User: How does this starting nanobody sit on its target, a nuclear transport factor 2 family protein from Actinomycetes?

Target: MSCRAVVIFHVLPTIPEEVDTVVERILVDGPDAVVAGEIRQTARATRRPYRARFALHLTVENGLITRHHVYEDSLTVARAFDPN

Starting nanobody: EVQLVESGGGLVQPGGSLRLSCAASGFTFSSRIMAWFRQAPGKEREGVSGILSSDGFIYYADSVKGRFTISSDNAKNTVYLQMNSLRPEDTAVYYCARINFIFFDSSGVYGYAYWGKGTLVTVSS

In silico complex, binder last:
């Protein structure tokens, strides 16, 4: 399964119901893909809704995700999970 | 709530054509990955095609490339799968899916799908 296929078809049976992800761009270069967009969630511990921009770097080898790294608006995420 | 309703399945002879539709509600699909999967009797569900309308990203599985075309009508919140040159091995229940990425999952990066009910396509003499 190619990197392009993994970006679309890599799904699991476990489903968190509170996640909504806007995808703005998918860039693929050989085994690497970057998915850019905005995560829209409610932080479970604080019950705060938040929106955070992200870029997700995936590397796919032999149909398996061998690397993933999320670059995100960490201040927004930190504030959403702050119990105060 | 997210709802996906497929239509357009049926019985067709080999070499024939069908157009599947997936009407989506509860979200604006142009900025979400939409996909078609299929499941033949006794087989695992497999990915067929996917689209991200806002970006123009499109993918086809090798087994359908050149025969199937995915497209969208953003005003109608509807995704289509035009299936040409159908073969008996294309016989399956076809599912529309919205793919949702989760990058905060404890298991790393994974997606899940909202699934439609499916529409049966039978390619037979």
């Amino acid at each position: 399964m190619s990197c392009r296929a993994v970006v679309i078809f890599h799904v699991l049976p476990t489903i968190p119901e509170e996640v909504d992800t806007v995808v703005e761009r998918i860039l693929v270069d050989g085994p690497d893909a970057v998915v850019a967009g905005e995560i829209r969630q409610t932080a479970r511990a604080t019950r705060r809704p938040y929106r955070a921009r992200f870029a997700l770097h995936l590397t796919v080898e032999n149909g398996l995700i061998t690397r993933h790294h999320v670059y995100e608006d960490s201040l927004t995420v930190a504030r959403a999970f702050d119990p105060n | 709530e997210v709802q996906l309703v497929e239509s357009g399945g049926g019985l067709v002879q080999p070499g024939g054509s069908l157009r599947l539709s997936c009407a989506a509600s509860g979200f604006t699909f142009s900025s979400r990955i939409m996909a078609w999967f299929r499941q033949a009797p006794g087989k695992e569900r497999e990915g067929v095609s996917g689209i991200l309308s806002s970006d123009g990203f499109i993918y086809y599985a090798d087994s359908v490339k050149g025969r199937f075309t995915i497209s969208s009508d953003n005003a109608k919140n509807t995704v289509y799968l035009q299936m040409n040159s159908l073969r008996p091995e294309d016989t399956a229940v076809y599912y529309c899916a919205r793919i949702n990425f989760i990058f905060f999952d404890s298991s790393g990066v994974y997606g899940y799908a909202y699934w439609g009910k499916g529409t049966l396509v039978t390619v037979s003499s």

Model: All structures and binding outcomes here are computed, not measured. Numbering is sequential along each chain.

In the binder's CDR1, S31 forms a backbone hydrogen bond with target V23, and R32 joins CDR3's R98 in salt bridges to target D20. In CDR2, L52 rests against target V23 and I26, D55 pairs with target R25, and F57 and Y59 cover the target helix bearing R4, I8 and F9. CDR3 lays F101, F103 and V109 on largely hydrophobic target side chains, while G111 bonds to the backbone of target H10 and L12.

User: What happens with L52->A in CDR2 and I102->V in CDR3?

Model: This candidate is a far poorer predicted binder, so the start remains the running best. Binder L52 covered target V23 and I26, and I102 met target P16 and V19. Shortening both probably costs hydrophobic contact, but no reliable pose emerges, and neither mutation can be singled out.

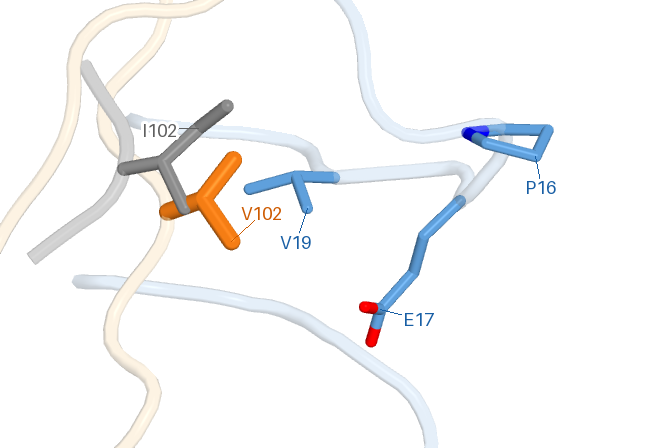
I102->V near target P16 and V19, with the old side chain gray, the new one orange and target residues blue. Each close-up shows one of several predicted models, with close polar atoms joined by dashes; the text follows the consensus of the predictions, so the two can differ.

User: What about Y59->V in CDR2 with F101->L in CDR3?

Model: The pair is computed to be favorable, and both mutations enter the running best. Binder V59 keeps the tyrosine's contacts with target R4, A5 and F9 and adds I8. Binder L101 retains the backbone bond to target T21 and contact with V35, but loses V7. Compact aliphatic groups may fit these surfaces better than rings, though this candidate cannot divide the credit.

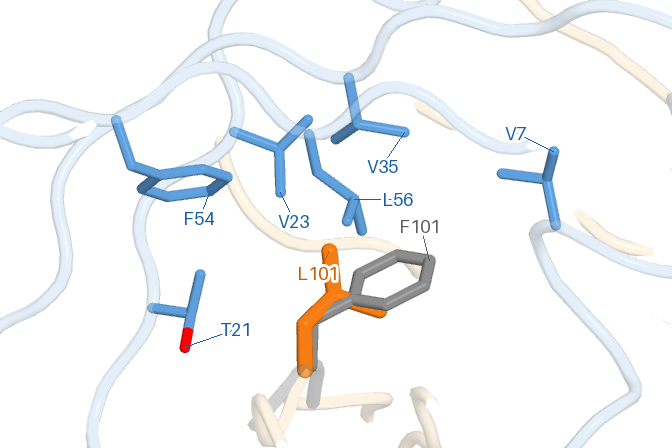
F101->L among target V7, T21 and V35.

User: And N100->Q in CDR3?

Model: Predicted binding is about the same, so N100 stays. The asparagine hydrogen-bonds to the backbone of target V19 and T21. Glutamine, one carbon longer, keeps the V19 bond and lies against target D20 and T21, perhaps offsetting the lost bond with packing.

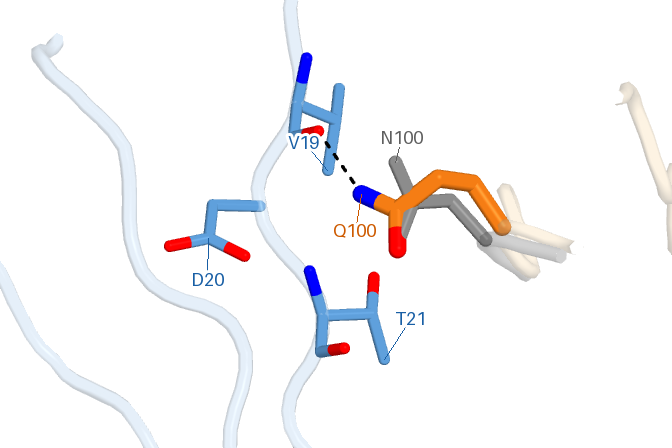
N100->Q beside target V19, D20 and T21.

User: How do S31->T in CDR1 and F103->L in CDR3 fare?

Model: They are computed to be roughly neutral and are not kept. Binder position 31 bonds to target V23 through its backbone, which threonine also supplies. Binder L103 still meets target I39 and F54 but no longer L56 or V70, and binder I102 leaves target P16. The contacts do not explain why these losses cost so little.

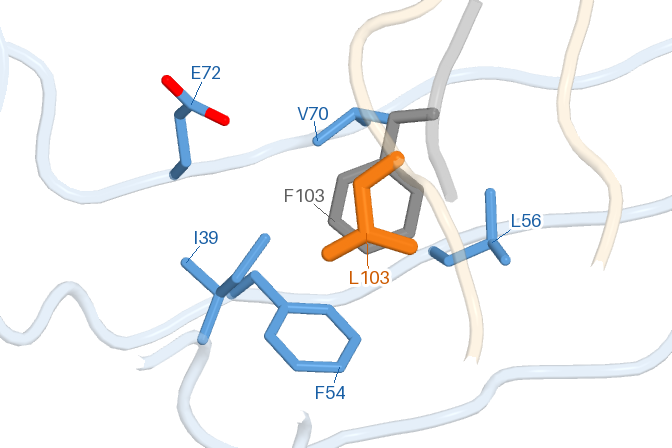
F103->L with target I39, F54, L56 and V70.

User: What do G50->A and I51->P do in CDR2?

Model: They are computed to be strongly unfavorable and are dropped. Binder G50 only grazed target I8 and F9, and I51 had no consistent contact. The candidate has no dependable pose to inspect, but replacing glycine and adding proline both restrict the backbone, which might distort the strand supporting CDR2.

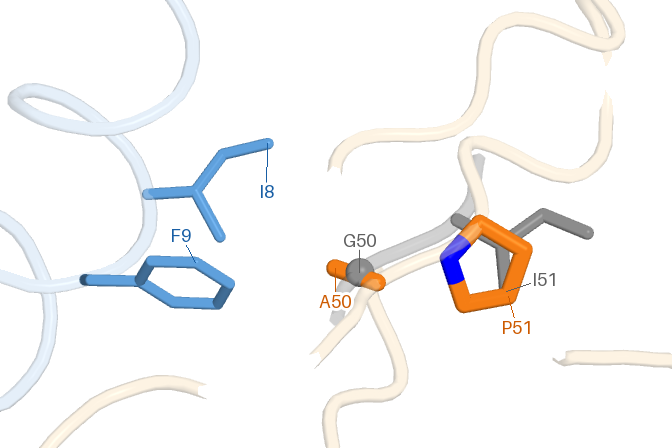
G50->A and I51->P near target I8 and F9.

User: How about G108->S and Y112->H, both in CDR3?

Model: Predicted binding hardly changes, and the running best stands. Binder position 108 skims target H68 either way. Binder Y112 touched target I15, P16 and V19 and bonded to the backbone of E17 and V19; the smaller histidine keeps only P16. Binder I102, V109 and Y114 also lose target P16, L58 and I15, respectively. The contacts leave this tolerance unexplained.

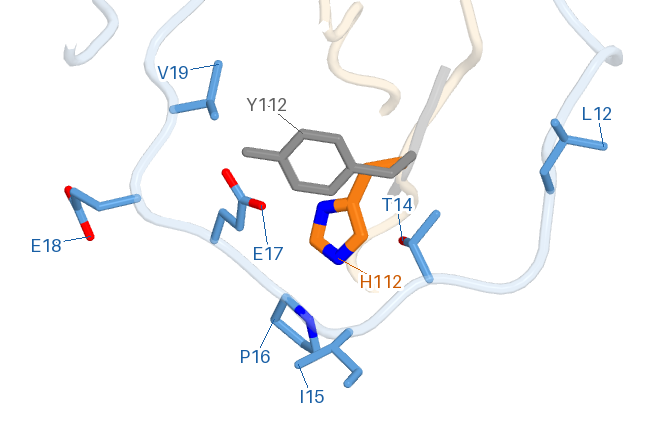
Y112->H beside target I15, P16, E17 and V19.

User: What follows from A35->L in CDR1 with L101->A in CDR3?

Model: The result is a much poorer predicted binder, and neither is kept. Binder L35 presses against target I8 and F9, which alanine only brushed. Binder A101 meets target V19, giving up V35 and the T21 backbone bond. Binder R32 and I102 now bond to target T21, while binder S31 loses target V23 and binder F103 loses target I39. This suggests a shifted interface, which either mutation could cause.

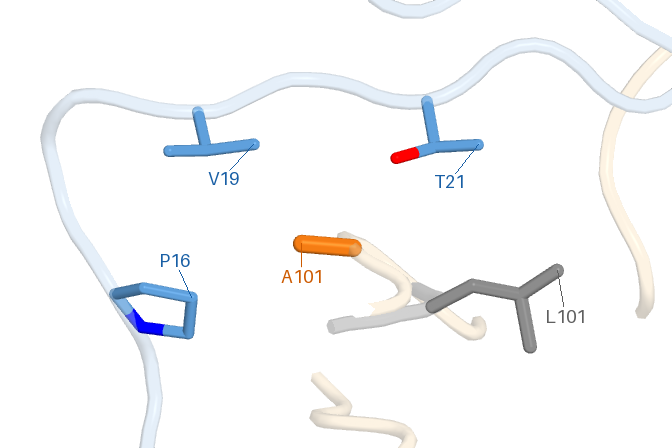
L101->A near target P16, V19 and T21, with the old binder laid onto the new pose.

User: And L52->K in CDR2 with Y114->D in CDR3?

Model: This pair is computed to be highly unfavorable and is discarded. Binder L52 lay against target V23 and I26, and Y114 against target I15. No trustworthy pose remains. Both mutations introduce charge where the partners were nonpolar, plausibly making it costly to shed water.

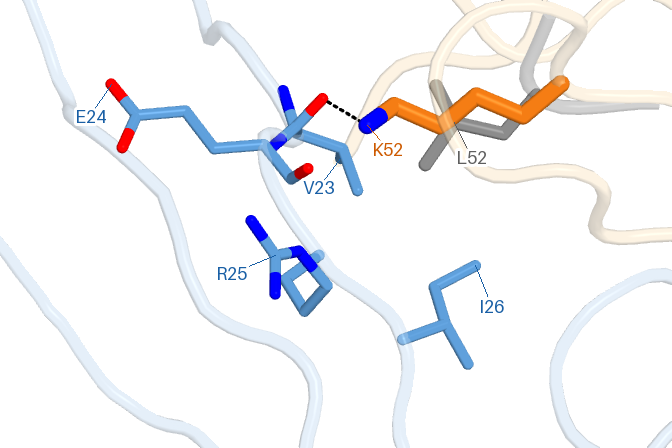
L52->K beside target V23, E24, R25 and I26.

User: What does F104->Y do in CDR3?

Model: It gives a comparable predicted binder, so F104 stays. The phenylalanine has no persistent target contact in the running best, and tyrosine merely brushes target P16. The added hydroxyl seems to have little to gain or disturb.

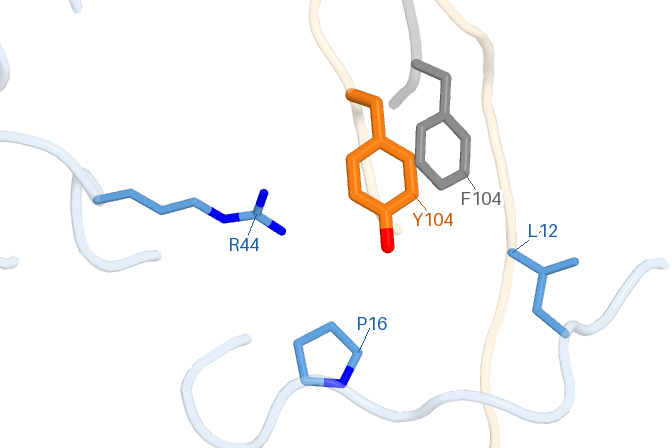
F104->Y near target L12, P16 and R44.

User: How does F57->W in CDR2 compare?

Model: It is a poorer predicted binder, and F57 is retained. Phenylalanine spans target R4 and I8 on the helix and I26 and V28 on a strand. Tryptophan loses V28 despite its size, suggesting that the larger ring fits this junction less well.

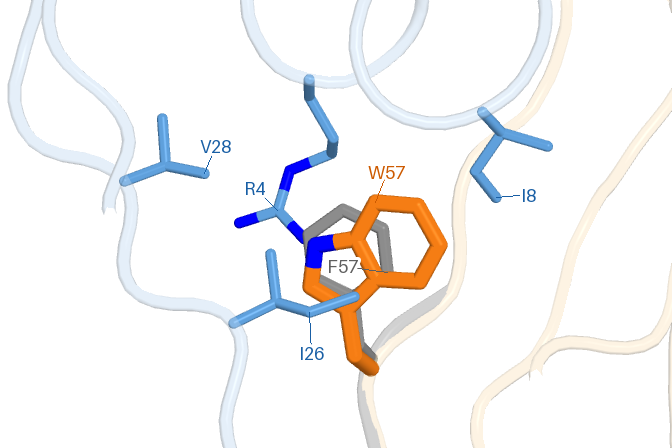
F57->W among target R4, I8, I26 and V28.

User: What about A35->F in CDR1 with D55->H in CDR2?

Model: Together they are computed to be very unfavorable, leaving the running best unchanged. Binder A35 lightly touched target I8 and F9, while D55 formed a salt bridge with target R25 and bonded to the I26 backbone. Phenylalanine might crowd the helix, and histidine lacks the negative charge, but the candidate cannot be placed reliably and the effects are not separated.

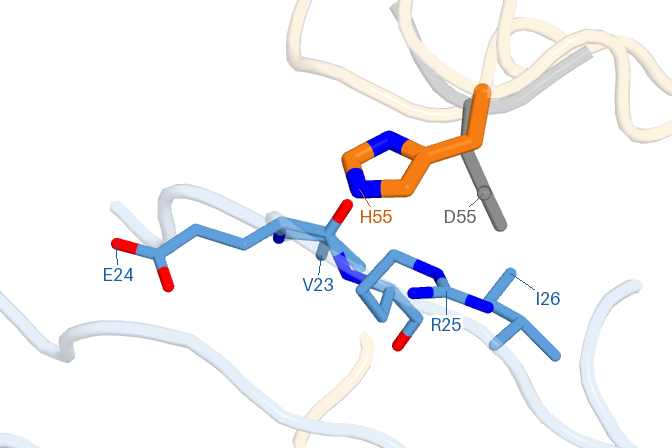
D55->H near target R25 and I26, with the variant laid onto the earlier design's pose.

User: And V109->P in CDR3?

Model: This candidate is a better predicted binder and becomes the running best. Proline keeps valine's contacts with target L56, L58 and H68 and adds I65. Elsewhere, binder N100 gains a hydrogen bond to target T21 and F104 settles against target V19 and I39, although binder Y114 leaves target I15. The nonpolar ring suits this patch and may hold the loop in a useful shape.

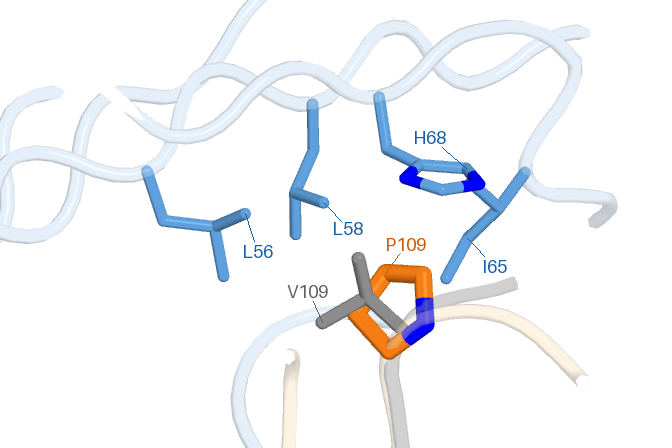
V109->P with target L56, L58, I65 and H68.

User: What happens with L52->I in CDR2?

Model: It is computed to be strongly unfavorable, so L52 stays. Both isomers touch target V23 and I26. However, binder I33, F57 and L101 lose target I26, V28 and V35, respectively, while binder I99 gains target I8. Branching closer to the backbone may upset the surrounding packing.

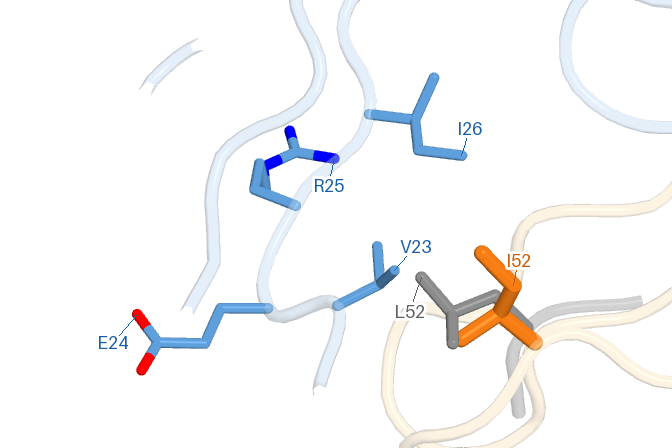
L52->I beside target V23 and I26.

User: What does V59->Y, restoring the starting CDR2 residue, do?

Model: It makes a far poorer predicted binder, and V59 remains. Either side chain contacts target R4, A5, I8 and F9. With tyrosine, binder I58 and N100 lose hydrogen bonds to target R4 and T21, and F57 leaves target V28, though binder G108 gains a bond to target H68. The bulky ring may displace its neighbors. This isolates valine's advantage, at least in the current design.

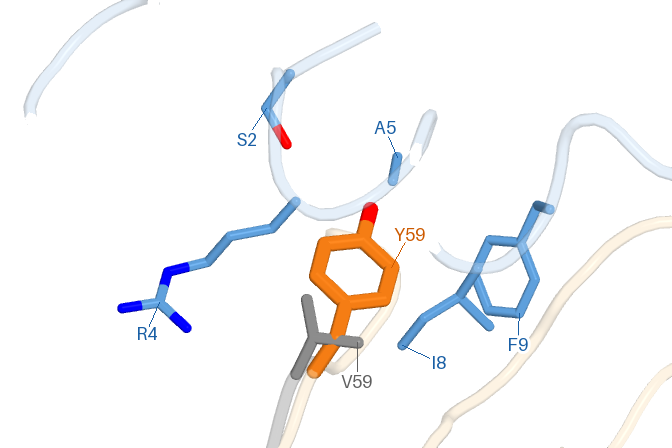
V59->Y against target R4, A5, I8 and F9.

User: How about D55->S in CDR2?

Model: The mutation is computed to be highly unfavorable and is not adopted. Serine only skims target E24 and R25, losing aspartate's salt bridge to R25 and its bond to the I26 backbone. A new bond from binder Y112 to target V19 apparently cannot compensate, which suggests that the carboxylate is an anchor.

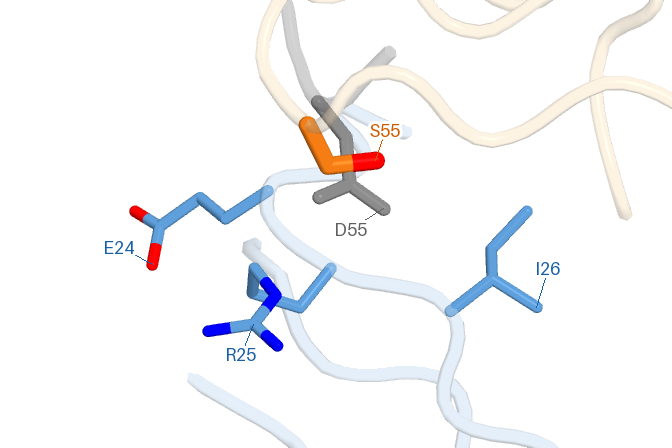
D55->S beside target E24, R25 and I26.

User: And Y112->M in CDR3?

Model: That gives a poorer predicted binder, so Y112 stays. Methionine keeps target T14 and P16 and adds I15, but binder F104 loses target V19 and binder Y110 loses target T14. Since histidine was tolerated in a paired change, a flat ring here may support the loop better than a flexible chain.

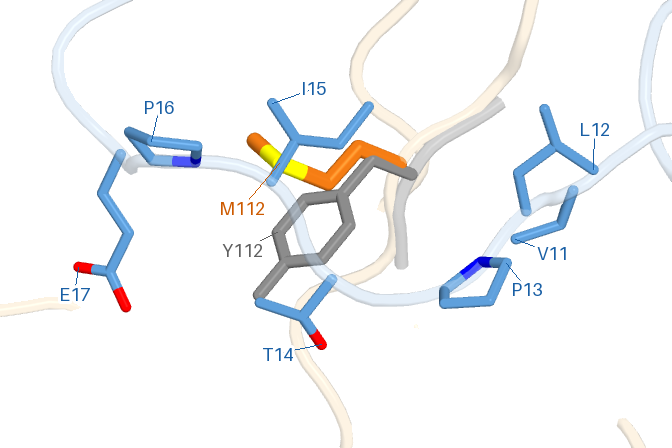
Y112->M near target T14, I15 and P16.

User: Which design is best overall?

Model: The one carrying Y59->V, F101->L and V109->P is a far better predicted binder than the start, with moderate confidence in its modelled interface.

Final nanobody: EVQLVESGGGLVQPGGSLRLSCAASGFTFSSRIMAWFRQAPGKEREGVSGILSSDGFIVYADSVKGRFTISSDNAKNTVYLQMNSLRPEDTAVYYCARINLIFFDSSGPYGYAYWGKGTLVTVSS

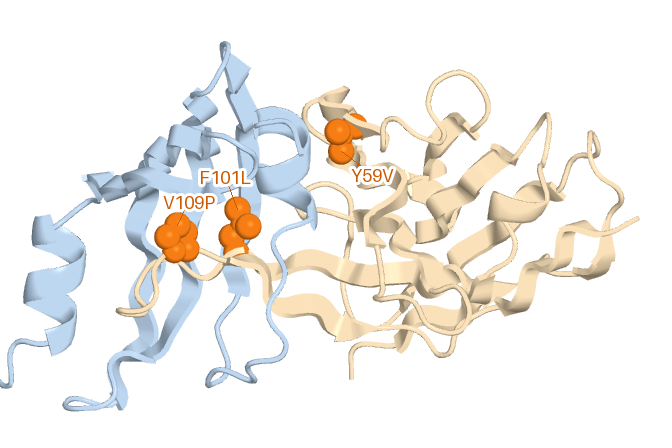
The whole final complex, with the target pale blue, the binder pale orange and side chains that differ from the start as orange spheres.

User: What does this target want from a binder?

Model: The predictions favor closely fitted hydrophobic side chains in CDR2: leucine at 52 against target V23 and I26, phenylalanine at 57 between helix and strand, and compact valine at 59 on the helix. They also favor aspartate at 55, facing target R25.

In CDR3 they favor proline at 109 against target L56, L58 and I65, and probably a ring at 112. Leucine at 101 is compatible, though its own contribution is unresolved. The best design also retains the salt bridges to target D20 and the backbone bonds from binder S31 and G111. Binder positions 31, 100, 103, 104 and 108 tolerate the modest changes tried.

The predictions argue against isoleucine at 52, bulkier rings at 57 or 59, losing the acid at 55, and methionine at 112. Evidence against bulk at 35, alanine at 50 or 101, proline at 51, and charge at 52 or 114 is less certain, because it comes only from paired mutations.